# Design review: a nanobody against a glutaredoxin family protein

## The target and its site

The target is a glutaredoxin family protein, possibly one domain of it. Glutaredoxins are small redox proteins that work through active-site cysteines.

Target sequence: MSAKEVKVYSTPECPWCRRVKKFLEDNGIAYQDFNVAEDSAAREDMINKSQQLAVPTILVDDEIIVGFNEALLKEKLGL

The binder is a nanobody, a single antibody domain that usually contacts its target through three loops, CDR1 to CDR3. Both chains are numbered sequentially from their first residue, not by an antibody scheme.

Starting nanobody sequence: EVQLVESGGGLVQPGGSLRLSCAASGYTVSRLVVGWYRQAPGKGREFVAAIFGNGATSYADSVKGRFTISRDNSKNTVYLQMNSLRAEDTAVYYCAAVRAYNSGYQYWGQGTQVTVSS

The predicted pose of the binder on its target:
């Protein structure tokens, strides 16, 4: 069984981005954090995958979740 | 609520230029992430360009070097300058926006037609 790869696209001043990161940390989920305000490659990657401009955006393996949808995130992470 | 109104579309010859405007109301444009999308007949909507609250910009590869997105806070308006237009740029262009600091609903304008034809 392989661990799920989790990426979080965020900005430093985004309250919901902080809440997503706290949720993941509280549940012991490893993730990569990408600052889309300063990282143009990550910003473009997020937009290409979600077709939206919003943060937070979470990628669980190949599945994109736009916004902090806690129920959906729990489901995709097996929590 | 945030409302977005596009203008500036029209008919232009290949190699020509157009400037699209997206006038925002109900929210200050400097607190929005504003982008342009386009949809050609029979195709999906695709990303064109965006400007973030801090002024950072991103472009689709197909328009990089030809299109420039900008913001005029005094007019609460975002612009898309389109140069070196090609037939494949023909589409309905939509302005889209989200609030920069509190992720939520992505707002859409009604669209403006751009036609590049000889």
């Amino acid at each position: 069984m392989s661990a799920k790869e989790v990426k979080v696209y965020s900005t430093p001043e985004c309250p919901w981005c902080r809440r997503v990161k706290k949720f993941l940390e509280d549940n012991g989920i490893a993730y990569q954090d990408f600052n889309v305000a300063e990282d143009s490659a990550a910003r473009e990657d997020m937009i290409n995958k979600s077709q939206q401009l919003a943060v937070p955006t979470i990628l669980v393996d190949d599945e994109i979740i736009v916004g902090f949808n806690e129920a959906l995130l729990k489901e995709k992470l097996g929590l | 609520e945030v409302q977005l109104v596009e203008s500036g579309g029209g008919l232009v010859q290949p190699g020509g230029s157009l400037r699209l405007s997206c006038a925002a109301s109900g929210y200050t444009v400097s607190r929005l992430v504003v982008g342009w999308y386009r949809q050609a007949p029979g195709k999906g909507r695709e990303f064109v360009a965006a400007i973030f609250g801090n002024g950072a910009t991103s472009y689709a590869d197909s328009v990089k070097g030809r299109f420039t997105i900008s913001r005029d806070n005094s007019k609460n308006t975002v612009y898309l300058q389109m140069n070196s237009l090609r037939a494949e740029d023909t589409a309905v262009y939509y302005c889209a926006a989200v609030r920069a600091y509190n992720s939520g609903y992505q707002y859409w304008g009604q669209g403006t037609q751009v036609t590049v034809s000889s």

The site combines several surfaces of the target. One runs from T11 to W16, a loop leading into a helix. Another is the helix face with R43, E44 and I47, beside the V36–E38 loop. Between them lie the Q51–P56 loop and the V66–F68 stretch. The surface is mixed: greasy patches, a charged pair at R43 and E44, and exposed backbone that can hydrogen-bond.

In the starting model, binder V33 and V98 packed on target L53, and binder F47 and F52 packed on I47. Binder N54 and Q106 used their side chains to hydrogen-bond to the target's backbone, at A37 and L53. Every structure and every effect on binding described here was computed, and none has been tested in the laboratory.

## CDR1 beside L53

The first design carried the swap G35M. Binder G35 sat in CDR1, where it made only slight contact with target L53. Predicted binding was much weaker, and the baseline stayed as it was. The model did not place M35 reliably, so its contacts cannot be read. A likely reason is size: methionine puts a long side chain where glycine had none.

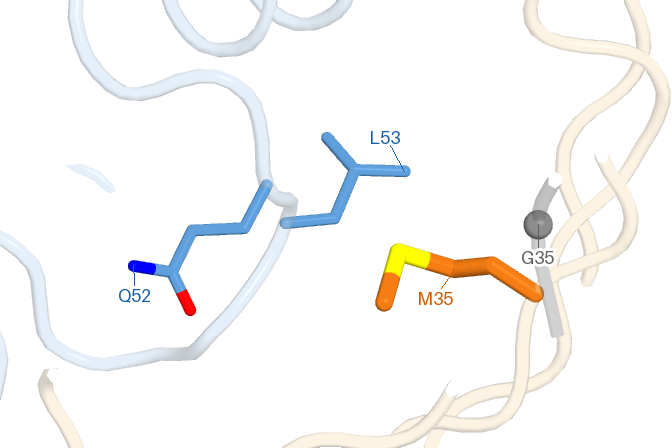
Close-up of G35M, with the old side chain in gray, the new one in orange, and target residues Q52 and L53 in blue. These views use one predicted model apiece and draw its polar contacts as dashes; a bond that most other predictions lack is treated as absent in the text.

## CDR3 along W16, L53 and P15

The next design joined two CDR3 swaps, A100I/S103N. A100 had no lasting contact with the target, while S103 lightly touched several residues, among them W16, V55 and G67. The pair was predicted to be beneficial and became the baseline. N103 now packed on W16, G67 and F68, and its side chain hydrogen-bonded to the backbone of F68. I100 only grazed C14 and P15. The longer, polar asparagine probably helped, but the two swaps were not separated.

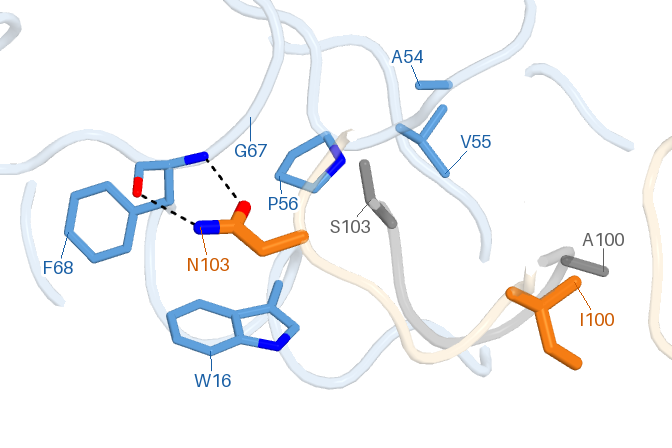
Close-up of A100I and S103N near target residues W16, A54, V55, P56, G67 and F68.

S58N/N103L came next. In the baseline, S58 in CDR2 hydrogen-bonded to target R43 and packed on E44, and N103 held the contacts just described. The combination was predicted to be strongly damaging, so neither swap was kept. L103 still packed on W16 and F68 but lost the hydrogen bond to F68, which leucine's apolar side chain cannot make. N58 kept its bond to R43, while binder D61 came close to target E44, a like charge. The blame cannot be divided between the swaps.

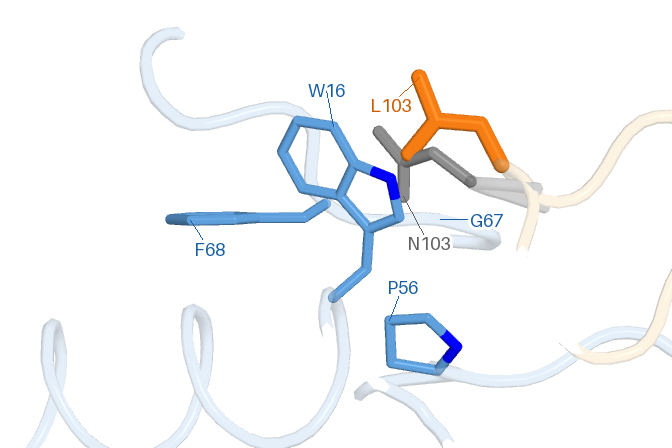
Close-up of N103L near target residues W16, P56, G67 and F68.

Q106L was a single swap near the end of CDR3. Q106 packed on target Q52, and its side chain hydrogen-bonded to the backbone of L53. The modelled interface deteriorated, and Q106 stayed. L106 only skimmed Q52, and the bond to L53 was gone. Leucine has similar bulk but no polar group, so the missing hydrogen bond is the likely cost.

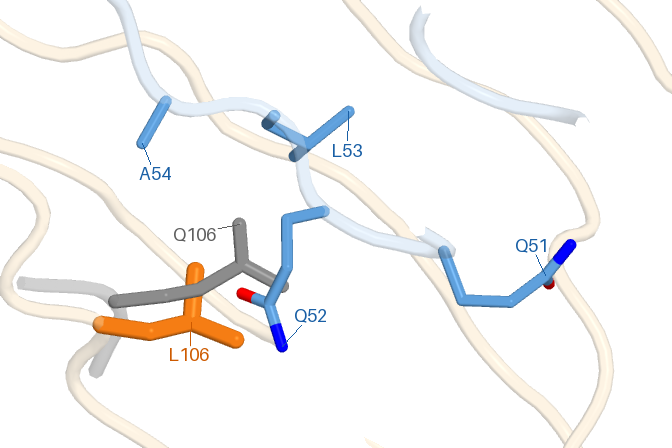
Close-up of Q106L near target residues Q51, Q52, L53 and A54.

Y101E replaced an aromatic residue in CDR3 that packed on target P15. Predicted binding was stronger, and E101 joined the baseline. E101 still packed on P15, and its backbone now hydrogen-bonded to W16. That bond may have contributed, but it does not come from the new side chain, so the contacts do not show why glutamate was preferred.

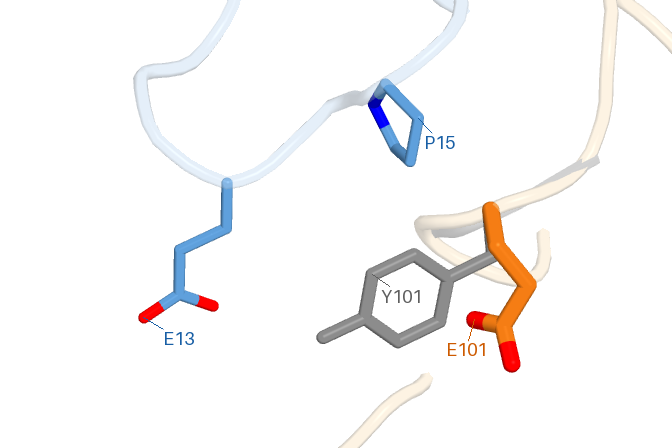
Close-up of Y101E near target residues E13 and P15.

V34L/N102V paired a CDR1 swap with a CDR3 swap. V34 lightly touched target L53, and N102 lightly touched W16 and V55. The pair was predicted to be advantageous, and both swaps were carried forward. Their own contacts hardly changed. Elsewhere, binder G104 gained a backbone-to-backbone hydrogen bond with V55, and F52 began packing on A37. Those gains may explain the improvement, though not which swap produced it.

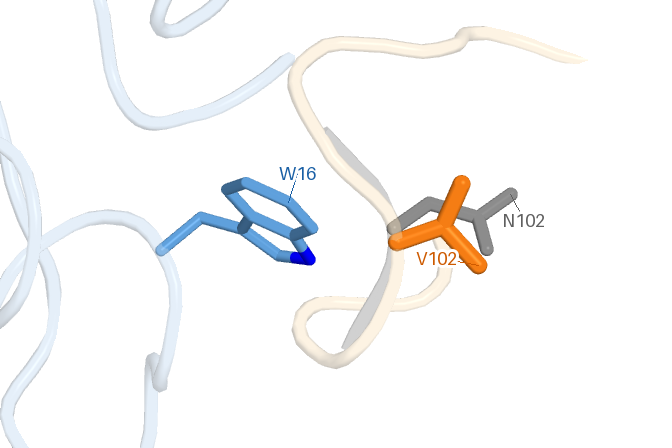
Close-up of N102V near target residue W16.

## CDR2 and CDR3 across the site

F52S/T57Q changed two CDR2 positions. F52 packed on target V36, A37 and R43, while T57 hydrogen-bonded to R43 through its own backbone. The modelled interface deteriorated badly, and the baseline was unchanged. S52 packed only on A37, though it gained a hydrogen bond to that residue's backbone. Q57 merely brushed R43. Losing the broad aromatic ring at 52 is a plausible cause, but T57Q may have added to the harm.

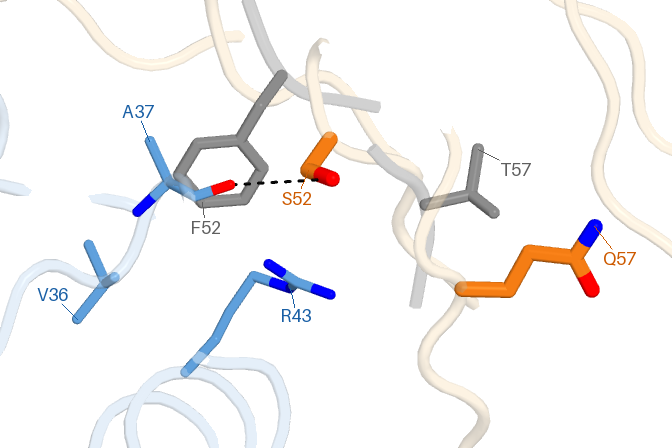
Close-up of F52S and T57Q near target residues V36, A37 and R43.

N54Q/G104L touched both loops. N54's side chain hydrogen-bonded to target E38 and to the backbone of A37, and G104 paired with V55, backbone to backbone. The combination was predicted to be highly deleterious and was not kept. Q54 had no lasting contact. L104 packed on V66 and G67, but the pairing with V55 was lost. A new salt bridge between binder K64 and target E44 did not make up for this. Leucine's added bulk may have disturbed the close backbone approach.

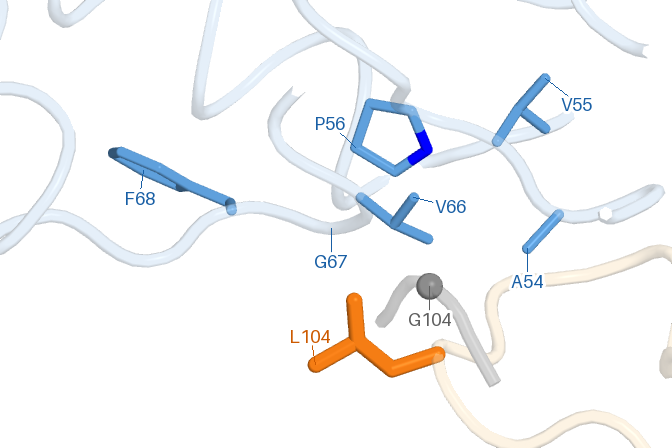
Close-up of G104L near target residues A54, V55, P56, V66, G67 and F68.

T57Q/G104M tested another large residue at 104. As before, T57 bonded to target R43 through its backbone, and G104 paired with V55. Predicted binding was far weaker, and both original residues remained. Q57 kept the bond to R43 this time, whereas M104 packed on G67 and lost the V55 pairing. That again fits a size problem at 104, though T57Q was also present.

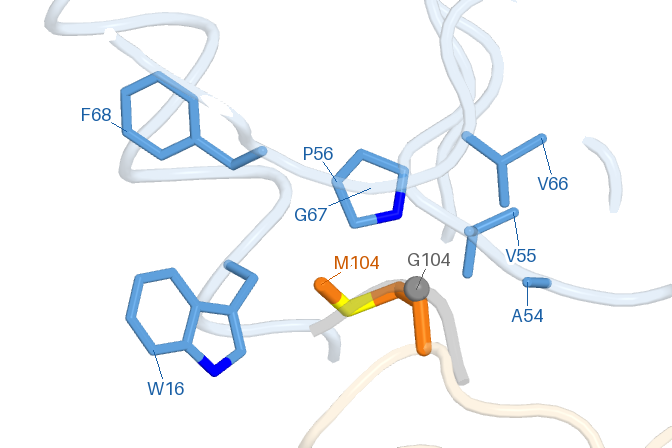
Close-up of G104M near target residues W16, A54, V55, P56, V66, G67 and F68.

N54F/E101R returned to two positions already described: N54, bonded to A37 and E38, and E101, whose backbone bonded to W16. The pair was predicted to be damaging, and the baseline held. F54 had no lasting contact, as phenylalanine cannot replace asparagine's hydrogen bonds. R101 packed on P15 but lost the backbone bond to W16. Either change could have contributed.

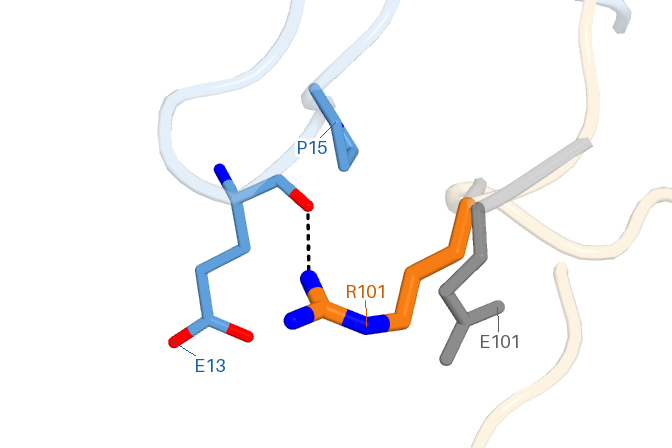
Close-up of E101R near target residues E13 and P15.

S58L/I100V altered one residue in each loop. S58 hydrogen-bonded to both target R43 and E44, and I100 packed on E13. Predicted binding was weaker, and neither swap was adopted. L58 packed on R43, E44 and I47 but could not hydrogen-bond, a likely penalty beside two charged residues. V100 packed on T11, E13 and V55. The two effects were not separated here.

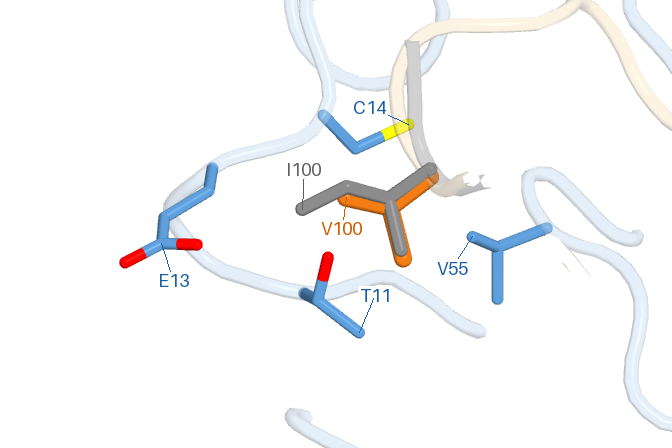
Close-up of I100V near target residues T11, E13, C14 and V55.

A56V/Q106V paired a CDR2 residue that lightly touched target A37 and R43 with Q106, which packed on Q52 and L53 and bonded to the L53 backbone. The result was predicted to be severely damaging, and the baseline stayed. V56 touched the same residues as A56 had, while V106 only grazed Q52 and A54. An apolar residue at 106 had again lost the L53 hydrogen bond, but bonds from Y37, N54 and T57 disappeared too, so A56V cannot be cleared.

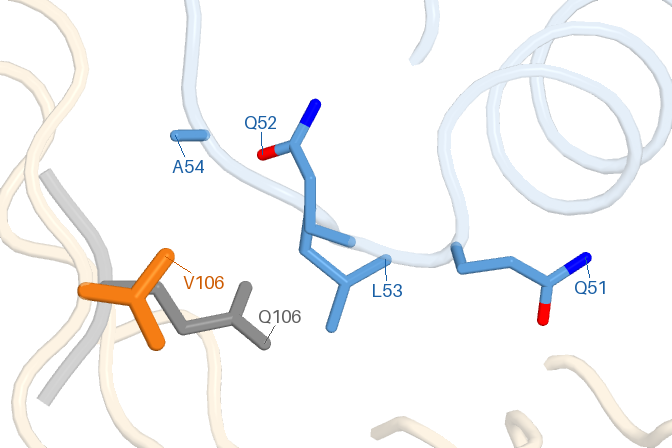
Close-up of Q106V near target residues Q51, Q52, L53 and A54.

F52E/Y105F replaced F52, then packed on target V36, A37 and R43, and Y105, which lightly touched A54. Predicted binding dropped sharply, and the swaps were left out. Neither new residue was placed reliably, so the model offers no contacts to interpret. Glutamate lacks phenylalanine's greasy ring, which may matter beside V36 and A37, but Y105F remains a possible contributor.

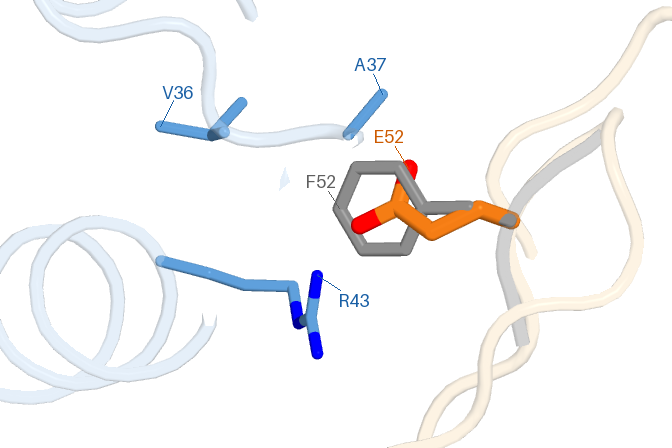
Close-up of F52E, laid onto the earlier design's pose, near target residues V36, A37 and R43.

G53I changed a CDR2 glycine that had no lasting contact with the target. The modelled interface improved, and I53 entered the baseline. The isoleucine made no lasting contact either, so the contacts leave the gain unexplained.

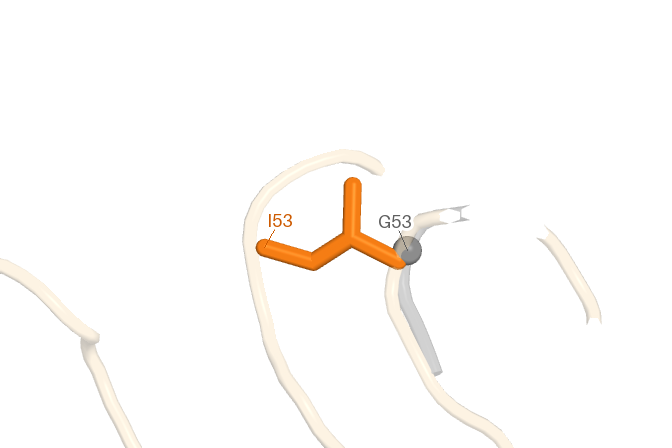
Close-up of G53I, where no target residue is close enough to be drawn.

## Aromatic and polar contacts revisited

F52Y/N103S paired F52, packed on target V36 and R43, with N103, packed on W16, G67 and F68 and bonded to the F68 backbone. The combination was predicted to be deleterious, and the baseline was retained. Y52 kept R43 and gained a hydrogen bond to the L53 backbone, but lost V36. S103 kept its bond to F68 but packed only on W16. Serine's shorter side chain is one likely reason; the part played by F52Y was unclear.

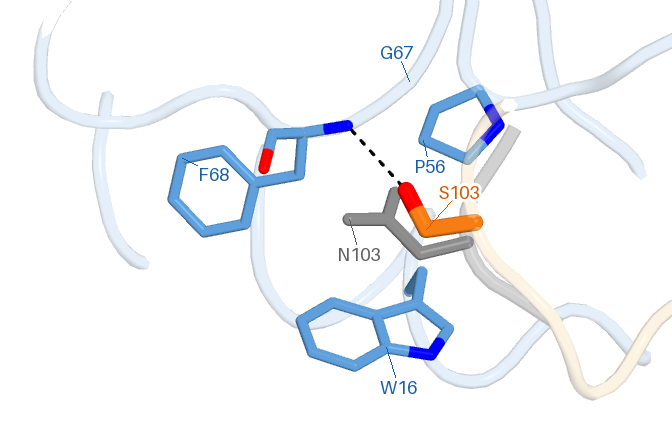
Close-up of N103S, from the design that also carried F52Y, near target residues W16, P56, G67 and F68.

N103S was then tried alone, replacing the same asparagine contacts with W16, G67 and F68. Predicted binding was weaker, so N103 stayed. S103 again kept the F68 hydrogen bond and lost packing on G67 and F68, and the G104 pairing with V55 vanished as well. This showed that the serine swap was harmful in the model by itself, probably because it reaches less of the surface.

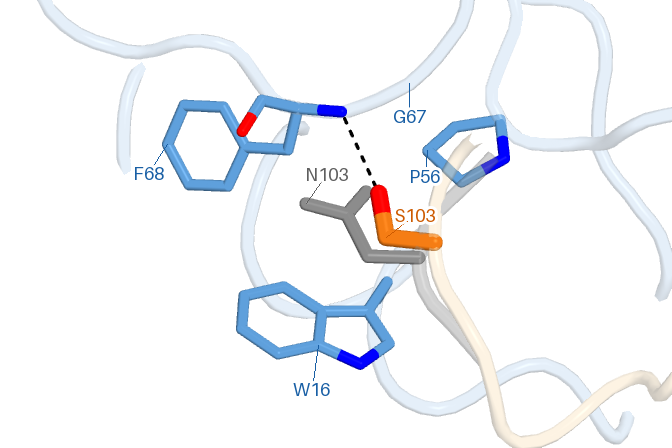
Close-up of N103S as a single swap near target residues W16, P56, G67 and F68.

I100V was also tried alone, at the position where isoleucine packed on target E13. It was predicted to be neutral, and the baseline kept I100. V100 packed on E13 and V55. The two side chains are both apolar and close in size, which fits the small difference.

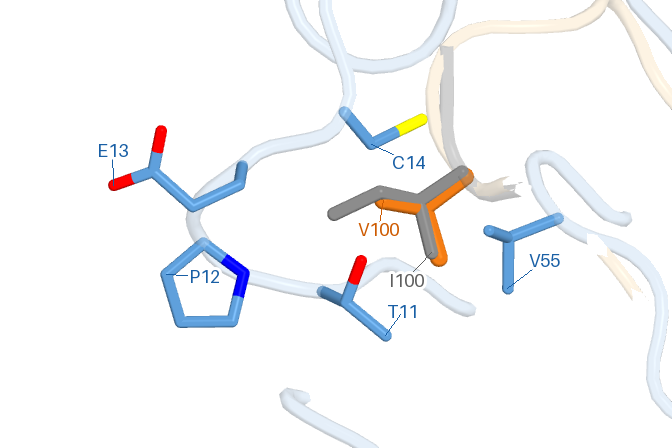
Close-up of I100V as a single swap near target residues T11, P12, E13, C14 and V55.

Q106H replaced the glutamine that packed on Q52 and L53 and bonded to the L53 backbone. It was predicted to be strongly damaging, and Q106 remained. Yet H106 kept that bond, added one to Q52 and also packed on A54. Its local contacts therefore do not explain the result. Bonds from T57 to R43 and from S58 to E44 were lost elsewhere, which may be part of the cost.

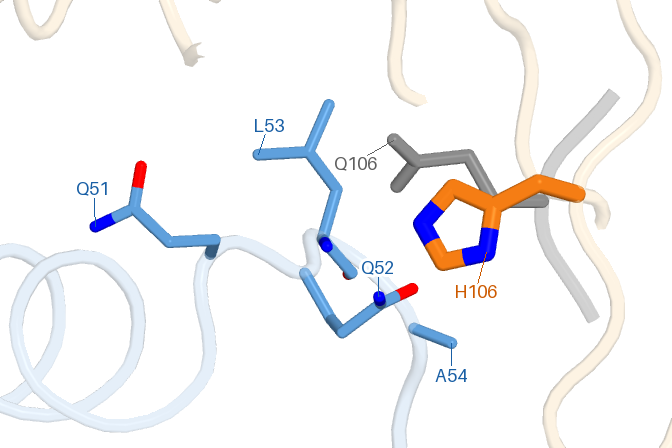
Close-up of Q106H near target residues Q51, Q52, L53 and A54.

## The final design

The best design overall was the baseline that G53I completed. It carried V34L, G53I, A100I, Y101E, N102V and S103N, and its predicted binding was far stronger than that of the starting nanobody.

Final nanobody sequence: EVQLVESGGGLVQPGGSLRLSCAASGYTVSRLVLGWYRQAPGKGREFVAAIFINGATSYADSVKGRFTISRDNSKNTVYLQMNSLRAEDTAVYYCAAVRIEVNGYQYWGQGTQVTVSS

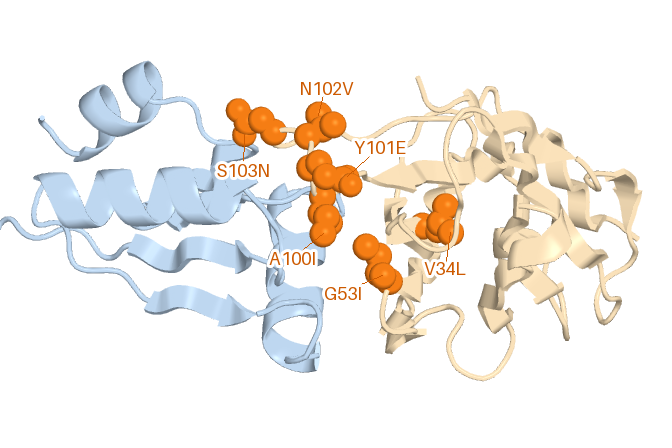
The whole final complex, with the target in pale blue, the binder in pale orange, and side chains that differ from the start as orange spheres.

## What this target wants from a binder

The predictions favor a greasy center around target L53, served by binder V33, F47, A50 and V98, with polar contacts around it. At 106 they favor glutamine: leucine alone and histidine alone were both worse, and histidine showed that keeping the L53 hydrogen bond is not enough.

Beside W16 and F68, position 103 favors asparagine, which combines packing with a hydrogen bond. Serine kept the bond but lost packing; leucine, tried alongside S58N, kept much of the packing but lost the bond. At 104, glycine is the safer choice, since both larger residues coincided with loss of the V55 pairing, though each had a partner swap.

Near V36 and R43, position 52 favors phenylalanine, with the caution that its replacements were never tested alone. N54 and S58 suit small polar side chains that can hydrogen-bond around A37, E38, R43 and E44. Their replacements also came in pairs, but I100V proved neutral alone, which points to S58L as the more likely problem in that pair.

Position 100 accepts isoleucine or valine, and 101 favors glutamate over tyrosine. I53 is worth keeping, although its benefit is unexplained. The predictions advise against methionine at G35, apolar replacements at Q106, and trading the hydrogen bonds at the rim for grease alone.